Side-chain swaps in an antibody Fv against a bacterial ArsR-type helix-turn-helix protein

Target, an HTH ArsR-type domain-containing protein: MTDEIKRGNAEGQFEKEQHLDEETLFVVSQTFKALSDPTRIRILNLLCTDEHSVNDIAEILDLSQSTVSHQLRFLKNLRLVKFRREGTTLYYSKDDDHIMNLLKQAIEHATHN

Starting Fv, heavy and light variable domains: VH: EVQLVESGGGLVKPGGSLKLSCAASGFTSDYPFMSWVRQTPEKRLEWVATIISYTGKTYYPDSVKGRFTISRDNAKNSLYLQMSSLRSEDTAMYYCARADYSPRSSSIFQYWGQGTSVTVSS VL: EIVLTQSPALMAASPGEKVTITCSVSLSVDSSRLFWYQQKSETSPKPWIYGASNLASGVPVRFSGSGSGTSYSLTISSMEAEDAATYYCQQRDNLRMTFGGGTKLEIK

A model of the two together, with the target as the first chain:
Amino acid sequence: MTDEIKRGNAEGQFEKEQHLDEETLFVVSQTFKALSDPTRIRILNLLCTDEHSVNDIAEILDLSQSTVSHQLRFLKNLRLVKFRREGTTLYYSKDDDHIMNLLKQAIEHATHN
Amino acid sequence: EVQLVESGGGLVKPGGSLKLSCAASGFTSDYPFMSWVRQTPEKRLEWVATIISYTGKTYYPDSVKGRFTISRDNAKNSLYLQMSSLRSEDTAMYYCARADYSPRSSSIFQYWGQGTSVTVSS
Amino acid sequence: EIVLTQSPALMAASPGEKVTITCSVSLSVDSSRLFWYQQKSETSPKPWIYGASNLASGVPVRFSGSGSGTSYSLTISSMEAEDAATYYCQQRDNLRMTFGGGTKLEIK
């Protein structure tokens, strides 16, 4: 059953009410900062449906390989993207569906009204 | 059925103009690039133009830059090559070719049409 | 401009022979952007090998590709009559590309 120590103290009370601790607030804040950049939005939107290499992303979006690589490293550190290696090539893809669903909702909002 | 069909080739005098067309059908990818590639009578393959679907940016080799224009009509799923100031060395079979950004093909020209012939002769 | 030089320009092989076709590149290129095409008489080129070493769909396993930098090759481990064709290498630097001059392979 659940640990009564976590439930029984005053700070455990906040766990039941979905409060946002400092680490969660930091991660949420950094996630929204990542999503505020048009270039990162384009990269994430591209990775929604298939994986792509740095070189392919750069060509599709008309960006330098160094710019794309820098943005992907930033997104990976925030766990928004992941990669796999095949030979000498890294293929990037979305890390999970939560951020992609958030992005989809933001796009739908921007295209309504 | 994926298909590329070229048309518009023919016989033209030096200095003349032609517009080639390529009708595309059966494709579902949103992020291709498409190119015109020509094959000379000596059987050499030469790239002549590229357009990226996503950005609409175009690229040309120096040999045709300023004389050839690649364009696309997304509504008709068609690719065009407007050629002007034609020279005898432009005589070739002109192919429309498509590459998709996918790990499974790595942007090789996966699809080619059957070509349309252009002859530039006095 | 990146120049691809194929060797030999023309060769013949008996059934069962090993065939090697080379593509020499004037400047080092990314092997992920090095491609091979097969073309038979009166037809358009077919994708054959992508990323220097990966077989395109439907290509027999007797074919292989290798190389890096300025030197690439296509190998047929055991020649068959249906392999008679012209083979072209192609490189791509961004969206600017060049082709090799081709190697015409005939069956003896």
């Amino acid at each position: 059953m659940t640990d009564e120590i976590k439930r029984g103290n005053a700070e455990g009370q906040f766990e039941k009410e979905q409060h946002l601790d400092e680490e969660t607030l930091f991660v949420v804040s950094q996630t929204f900062k990542a999503l505020s950049d048009p270039t990162r939005i384009r990269i994430l939107n591209l990775l929604c449906t298939d994986e792509h290499s740095v070189n392919d992303i750069a060509e599709i979006l008309d960006l330098s390989q160094s710019t794309v690589s820098h943005q992907l490293r930033f997104l990976k550190n925030l766990r928004l993207v992941k990669f796999r290696r095949e030979g000498t090539t890294l293929y990037y893809s979305k890390d999970d569906d939560h951020i992609m669903n958030l992005l989809k909702q933001a796009i739908e909002h921007a295209t309504h009204n | 059925e994926v298909q590329l069909v070229e048309s518009g080739g023919g016989l033209v005098k030096p200095g003349g103009s032609l517009k080639l067309s390529c009708a595309a059908s059966g494709f579902t990818s949103d992020y291709p690039f498409m190119s015109w590639v020509r094959q000379t009578p000596e059987k050499r393959l030469e790239w002549v133009a590229t357009i990226i679907s996503y950005t609409g940016k175009t690229y040309y080799p120096d040999s045709v830059k300023g004389r050839f224009t690649i364009s696309r009509d997304n509504a008709k799923n068609s690719l065009y090559l407007q050629m002007s100031s034609l020279r005898s060395e432009d005589t070739a079979m002109y192919y429309c070719a498509r590459a998709d950004y996918s790990p499974r093909s790595s942007s090789i020209f996966q699809y080619w049409g059957q070509g349309t012939s252009v002859t530039v002769s006095s | 401009e990146i120049v691809l030089t194929q060797s030999p320009a023309l060769m013949a092989a008996s059934p069962g022979e090993k065939v090697t076709i080379t593509c020499s590149v004037s400047l080092s290129v990314d092997s992920s952007r090095l491609f091979w095409y097969q073309q038979k008489s009166e037809t358009s080129p077919k994708p054959w090998i992508y990323g220097a070493s990966n077989l395109a769909s439907g290509v027999p396993v007797r074919f292989s590709g290798s190389g890096s930098g300025t030197s690439y090759s296509l190998t047929i481990s055991s020649m068959e009559a249906e392999d008679a064709a012209t083979y072209y290498c192609q490189q791509r630097d961004n969206l600017r590309m060049t082709f090799g001059g081709g190697t015409k392979l005939e069956i003896k």

The site was largely acidic. Its helices supplied Arg42, Asn45, Leu46, Asn55, Asp56, Glu59, Ile60 and Leu61, its strands Arg84, Glu86, Thr89 and Tyr91, and its loops Asp50, Glu51, His52, Asp62 and Thr88. Residues labelled heavy or light belong to the antibody, and numbering runs sequentially along each chain. All structures and outcomes here were computed, and none was measured. Each step was compared with the template, meaning the best design up to then.

1. Under heavy S106R and light S31T, predicted affinity moved upward. In CDR-H3, heavy Ser106 had only grazed the target's Tyr91. Arginine packed against that ring, hydrogen-bonded to it and formed a salt bridge with Glu86, despite the nearby positive charge of Arg84. In CDR-L1, light Ser31 had no steady contact, whereas threonine hydrogen-bonded to the target's Thr88. These additions seemed to outweigh heavy Pro103 losing its packing on Glu51 and Tyr91, though neither swap could be credited alone. Both entered the template.

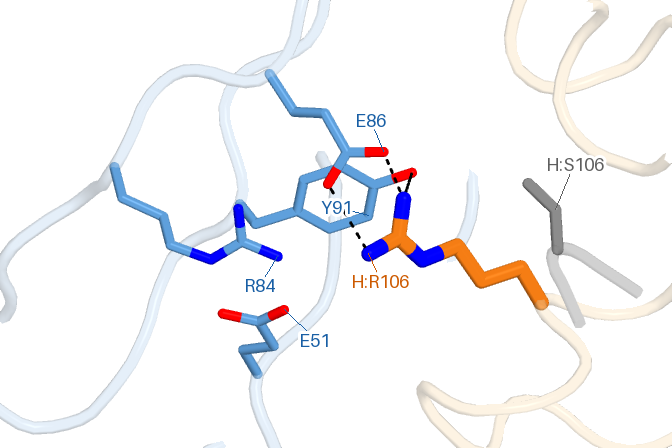
Heavy S106R near the target's Glu51, Arg84, Glu86 and Tyr91, with the old side chain gray, the new one orange and target residues blue. In every panel, a dashed line is a polar contact in that particular model; the text follows the consensus of the predictions, so the two can differ.

2. Versus the template, heavy I52Y with heavy R106W was predicted to bind far worse. No reliable pose emerged, so the new contacts were unknown. Heavy Ile52, in CDR-H2, had only brushed the target's Glu59 and Ile60, and tyrosine may have been too bulky there. Tryptophan could not supply the charge that heavy Arg106 had offered Glu86. The template stayed.

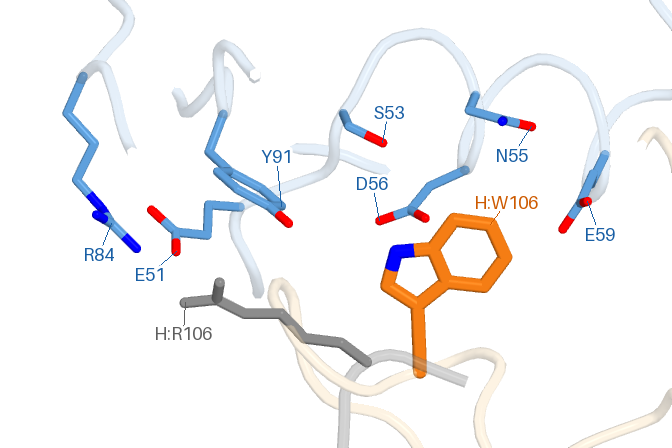
Heavy R106W laid onto the template's pose, near the target's Glu51, Arg84 and Tyr91.

3. Binding-wise, the variant with heavy Y101R and P103K was severely impaired in the prediction. In CDR-H3, heavy Tyr101 had lain against the target's Asp56, Glu59 and Ile60 and hydrogen-bonded to Glu59, while heavy Pro103 just reached Asp50. Positive side chains might seem a natural match for these acids, but the variant could not be placed with confidence. Charge was probably a poor substitute for the ring's fit. Neither swap was kept.

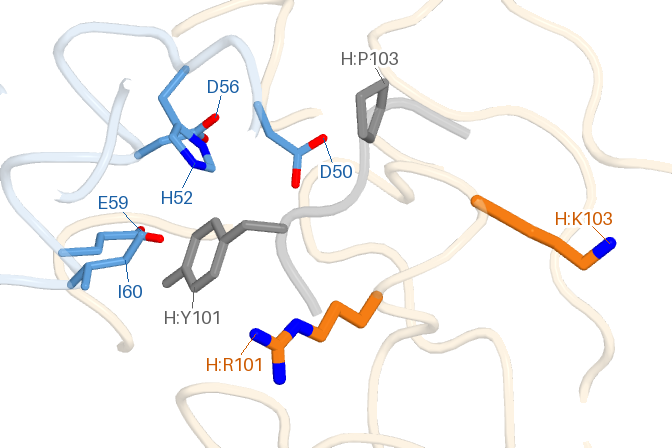
Heavy Y101R and P103K laid onto the template's pose, with the target's Asp50, His52, Asp56, Glu59 and Ile60.

4. With heavy S29Y and P103S, the modelled affinity rose. Heavy position 29, in CDR-H1, had no steady target contact before or after. Heavy Ser103 lightly touched the target's Asp50 and Glu51, where proline had grazed only Asp50. The contacts did not explain the gain, although replacing proline frees a backbone NH and may have let CDR-H3 relax. Both swaps were carried forward.

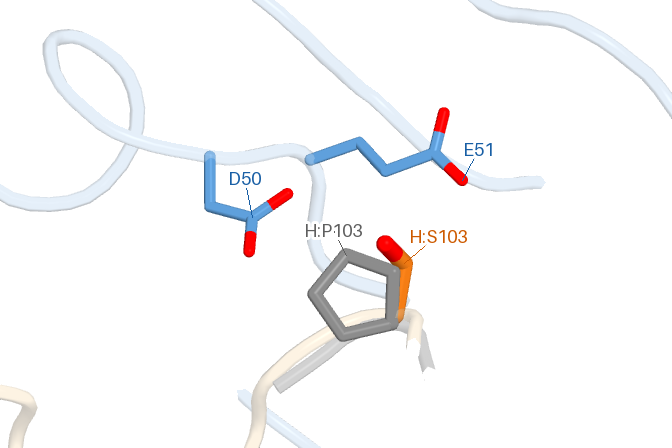
Heavy P103S beside the target's Asp50 and Glu51.

5. Checked in silico, heavy Y101F with light R33P looked like a large downgrade. Phenylalanine kept the ring of heavy Tyr101 but lacked the hydroxyl suited to bonding with the target's Glu59. Light Arg33, in CDR-L1, had formed salt bridges with Asp56 and Glu59, and had packed against and hydrogen-bonded to Asn55. Proline has no charge and restricts the backbone. With no dependable pose, the blame could not be divided, and the template stood.

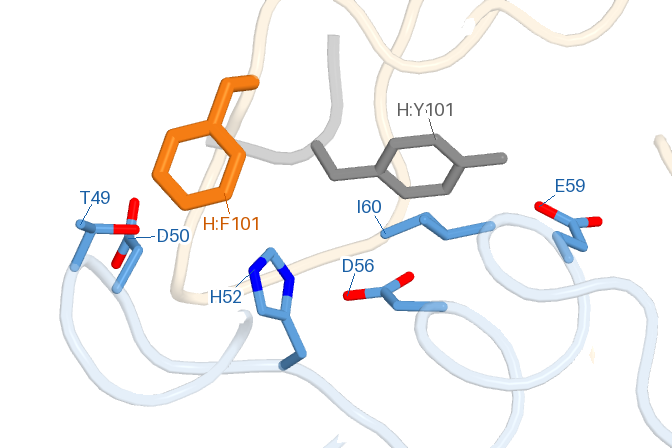
Heavy Y101F laid onto the template's pose, near the target's His52, Asp56, Glu59 and Ile60.

6. Under heavy Y101K and light R33H, computed affinity moved sharply downward. Again the binding pose was unresolved. Lysine lacks the flat surface heavy Tyr101 had presented to the target, and histidine is shorter than arginine and mostly neutral. The pair probably weakened both packing and charge pairing around the target's Asp56 and Glu59. Both were dropped.

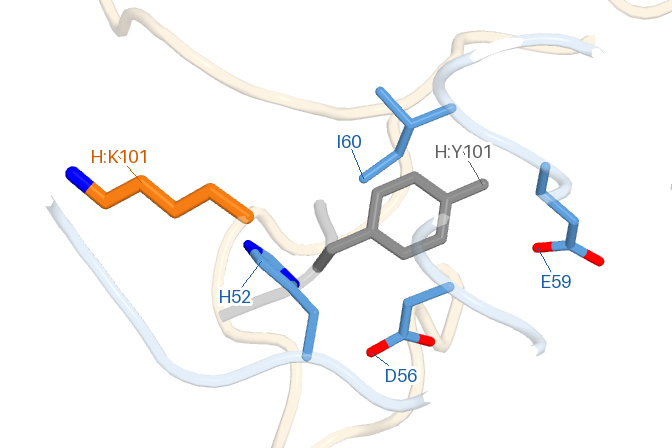
Heavy Y101K laid onto the template's pose, with the target's His52, Asp56, Glu59 and Ile60.

7. Versus the template, heavy T55Y with light R33L was expected to bind far worse. In CDR-H2, heavy Thr55 had rested on the target's Leu61. Tyrosine extended that packing to Ile60 and Asp62 and hydrogen-bonded to Arg42, and light Ser32 gained contact with Thr89. However, light Leu33 had no salt bridges and scarcely reached Asn55. Heavy Tyr54 also came off Leu61, and light Asp30 and Thr31 lost their hydrogen bonds to Asn55 and Thr88. The extra packing apparently could not repay these losses, and the template stayed.

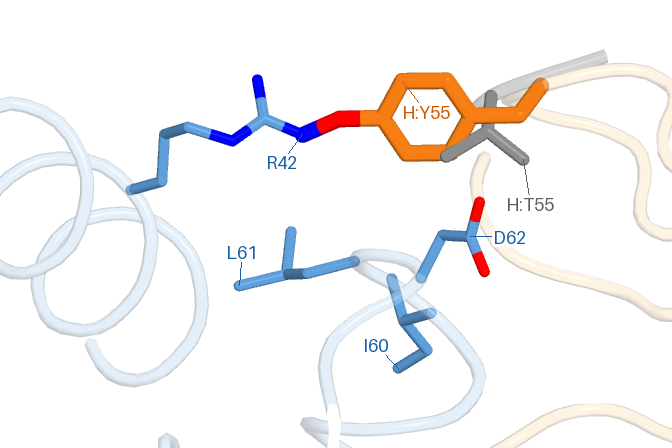
Heavy T55Y among the target's Arg42, Ile60, Leu61 and Asp62.

8. Binding-wise, the heavy I52L, light R33F variant was predicted to be badly impaired. Light Phe33 still packed on the target's Asn55, but without arginine's hydrogen bond or salt bridges, suggesting that bulk alone was insufficient. Heavy Leu52 grazed Glu59 but no longer Ile60. Heavy Tyr54 came off Ile60, heavy Thr55 came off Leu61, and light Thr31 lost its bond to Thr88. Neither swap was retained.

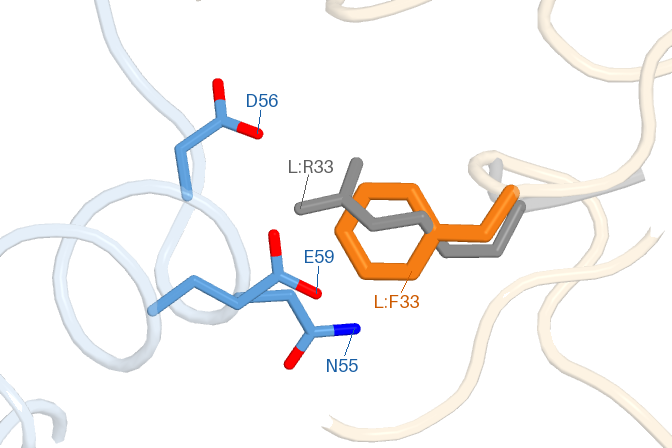
Light R33F facing the target's Asn55, Asp56 and Glu59.

9. With heavy P32Y and light D93N, predicted affinity rose. Neither position, in CDR-H1 and CDR-L3 respectively, had steady target contact before or after. Elsewhere, heavy Tyr29 gained a hydrogen bond to the target's Asp50, while light Arg33 lost its hydrogen bond to Asn55. The benefit was presumably indirect: removing proline may have repositioned CDR-H1, and removing a negative charge may have suited the acidic site. Both joined the template.

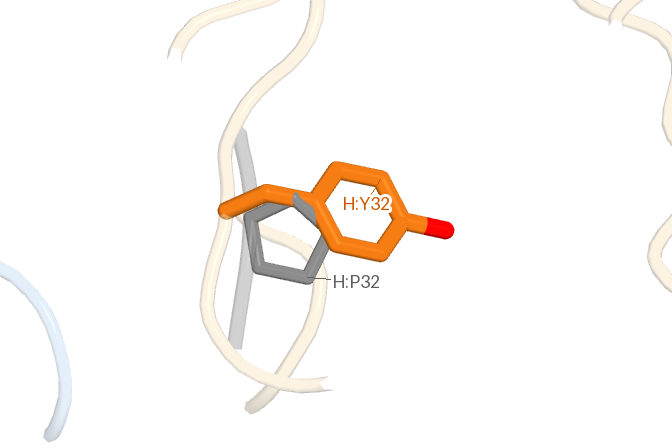
Heavy P32Y, with no target residue close enough to be drawn.

10. Checked computationally, heavy I52F with light R33K looked like a major downgrade. Light Lys33 kept the packing on the target's Asn55 and the salt bridge to Asp56, but not the bridge to Glu59. Arginine's broad, forked tip is probably better at spanning neighbouring acids. Heavy Phe52 packed on Glu59, which isoleucine had only brushed, but light Arg92 stopped packing there, perhaps through crowding. Heavy Thr55 also left Leu61, and light Asp30 lost its bond to Asn55. The template was unchanged.

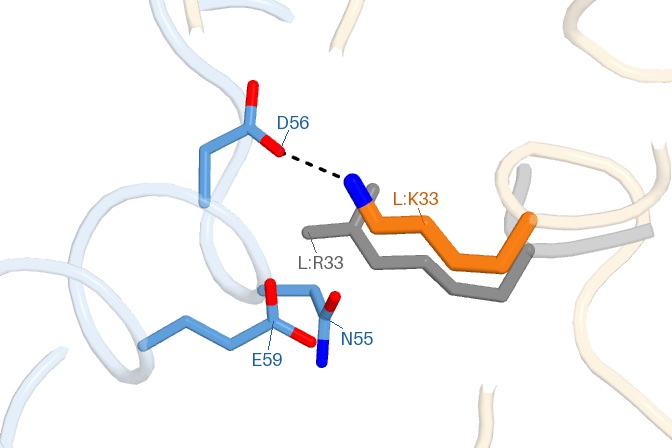
Light R33K facing the target's Asn55, Asp56 and Glu59.

11. Under heavy Y29Q and Y101D, modelled affinity moved steeply downward. No trustworthy pose was found. Heavy Tyr29 had been bonding to the target's Asp50, and heavy Tyr101 had by now added a backbone hydrogen bond to His52. Aspartate removed the latter's ring and would have put a negative charge beside Asp56 and Glu59, so repulsion plausibly compounded lost packing. Both swaps were discarded.

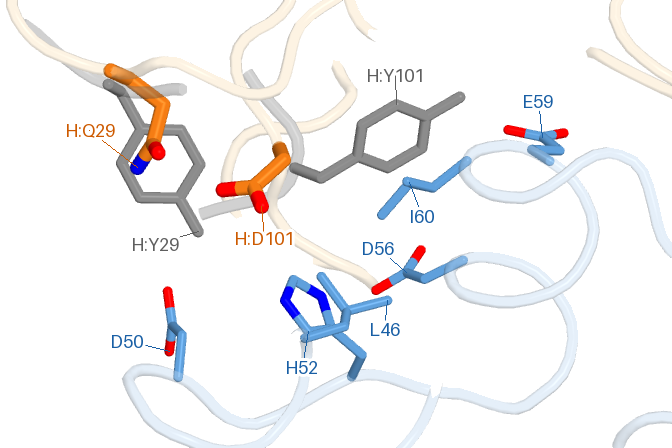
Heavy Y101D and Y29Q laid onto the template's pose, with the target's Leu46, Asp50, His52, Asp56, Glu59 and Ile60.

12. Versus the template, heavy S103R with heavy R106Y was predicted to bind worse. In this template, heavy Ser103 hydrogen-bonded to the target's Asp50 through backbone and side chain, and heavy Arg106 paired with Glu51. Heavy Arg103 kept the backbone bond, formed a salt bridge with Asp50 and packed on Asp50 and Glu51. Heavy Tyr106 stayed on Tyr91 and traded the salt bridge for hydrogen bonds to Glu51 and Arg84. That looked reasonable locally, but heavy Tyr101 lost its bond to His52, light Asp30 its bond to Asn55, and light Arg92 its packing on Glu59, suggesting a disturbed fit. The template stayed.

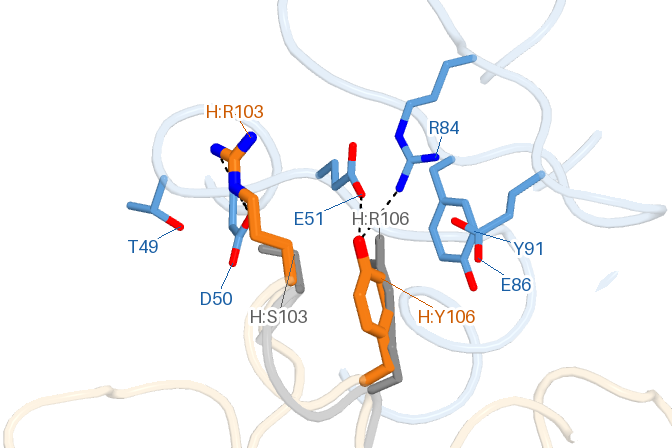
Heavy R106Y and S103R near the target's Asp50, Glu51, Arg84, Glu86 and Tyr91.

13. Binding-wise, the heavy Y31L, light R33N variant was impaired in the model. In CDR-H1, heavy Leu31 preserved tyrosine's packing on the target's hydrophobic Leu46 and Ile60. Light Asn33, short and neutral, lost the salt bridges to Asp56 and Glu59 and hardly reached Asn55, making it the likelier culprit. Light Asp30's bond to Asn55 and light Arg92's packing on Glu59 also disappeared. The drop was smaller than with other pairs replacing light Arg33, but the partner swaps differed too. Neither was kept.

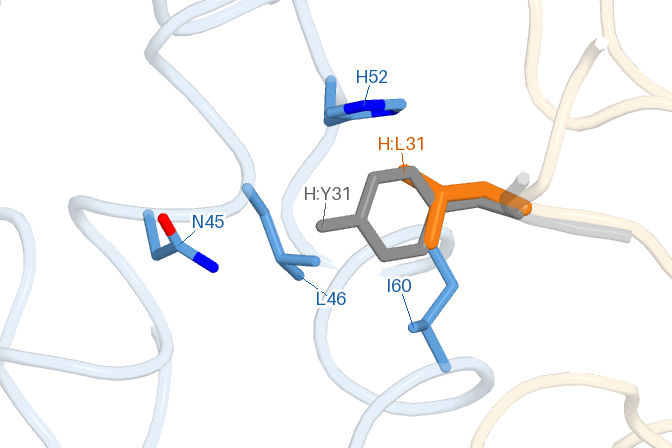
Heavy Y31L near the target's Asn45, Leu46, His52 and Ile60.

14. With heavy T55I and light S32W, predicted affinity fell a long way. Heavy Ile55 kept threonine's packing on the target's Leu61 and added Asp62. In CDR-L1, light Ser32 had skimmed Asn55, Thr89 and Tyr91, whereas tryptophan packed on Glu86 and Thr89 and hydrogen-bonded to Thr89. Light Arg92 lost its packing on Glu59, but the contacts did not account for so large a fall. Pressing nonpolar bulk against acids may have been costly. Both swaps were rejected.

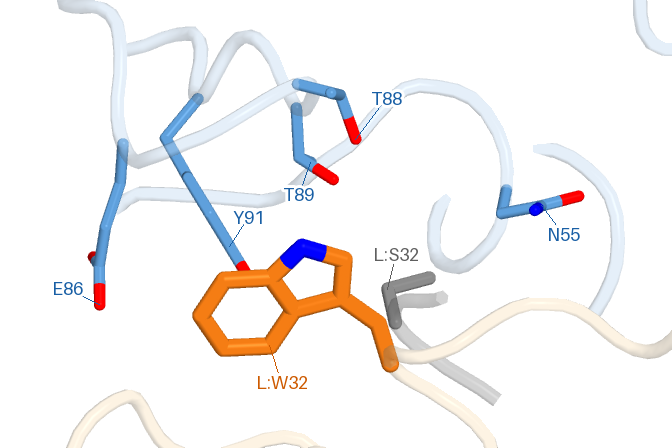
Light S32W near the target's Asn55, Glu86, Thr88, Thr89 and Tyr91.

The best design came from step 9 and carried heavy S29Y, P32Y, P103S and S106R with light S31T and D93N. It was predicted to bind far better than the starting Fv, with a confidently modelled interface.

Final Fv: VH: EVQLVESGGGLVKPGGSLKLSCAASGFTYDYYFMSWVRQTPEKRLEWVATIISYTGKTYYPDSVKGRFTISRDNAKNSLYLQMSSLRSEDTAMYYCARADYSSRSRSIFQYWGQGTSVTVSS VL: EIVLTQSPALMAASPGEKVTITCSVSLSVDTSRLFWYQQKSETSPKPWIYGASNLASGVPVRFSGSGSGTSYSLTISSMEAEDAATYYCQQRNNLRMTFGGGTKLEIK

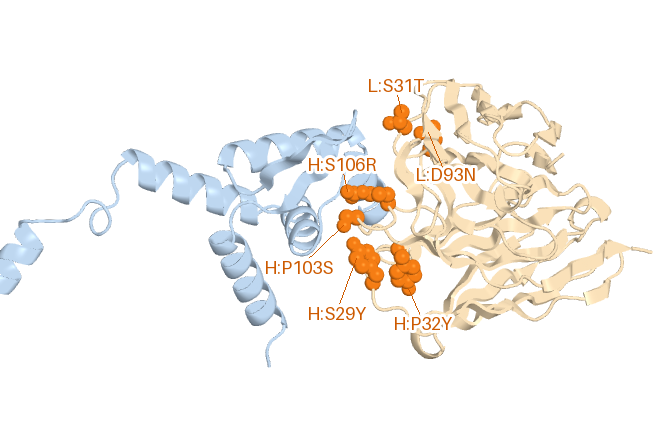
The final complex, with the target pale blue, the binder pale orange and side chains that differ from the start as orange spheres.

So what did this target want? Swaps always came in pairs, so single-position lessons remained inferences. The predictions most consistently favored tyrosine at heavy 101, packing across the target's Asp56, Glu59 and Ile60 and bonding to Glu59, and arginine at light 33, bridging Asp56 and Glu59. Light Arg92 and Leu95 also held Glu59.

Around that core, the predictions favored arginine at heavy 106 against Glu51 and Tyr91, hydrogen-bond donors at heavy 29 and 103 for Asp50, and small polar residues at light 30 and 31 for Asn55 and Thr88. Heavy Tyr31, Tyr54 and Thr55 covered the hydrophobic Leu46, Ile60 and Leu61, and heavy Lys57 paired with Asp62.

The predictions argued against replacing heavy Tyr101 or light Arg33, even with close relatives, and more tentatively against changing heavy Ile52 or enlarging heavy Thr55 and light Ser32. Added charge or contact area was a poor guide when established contacts were lost along the way.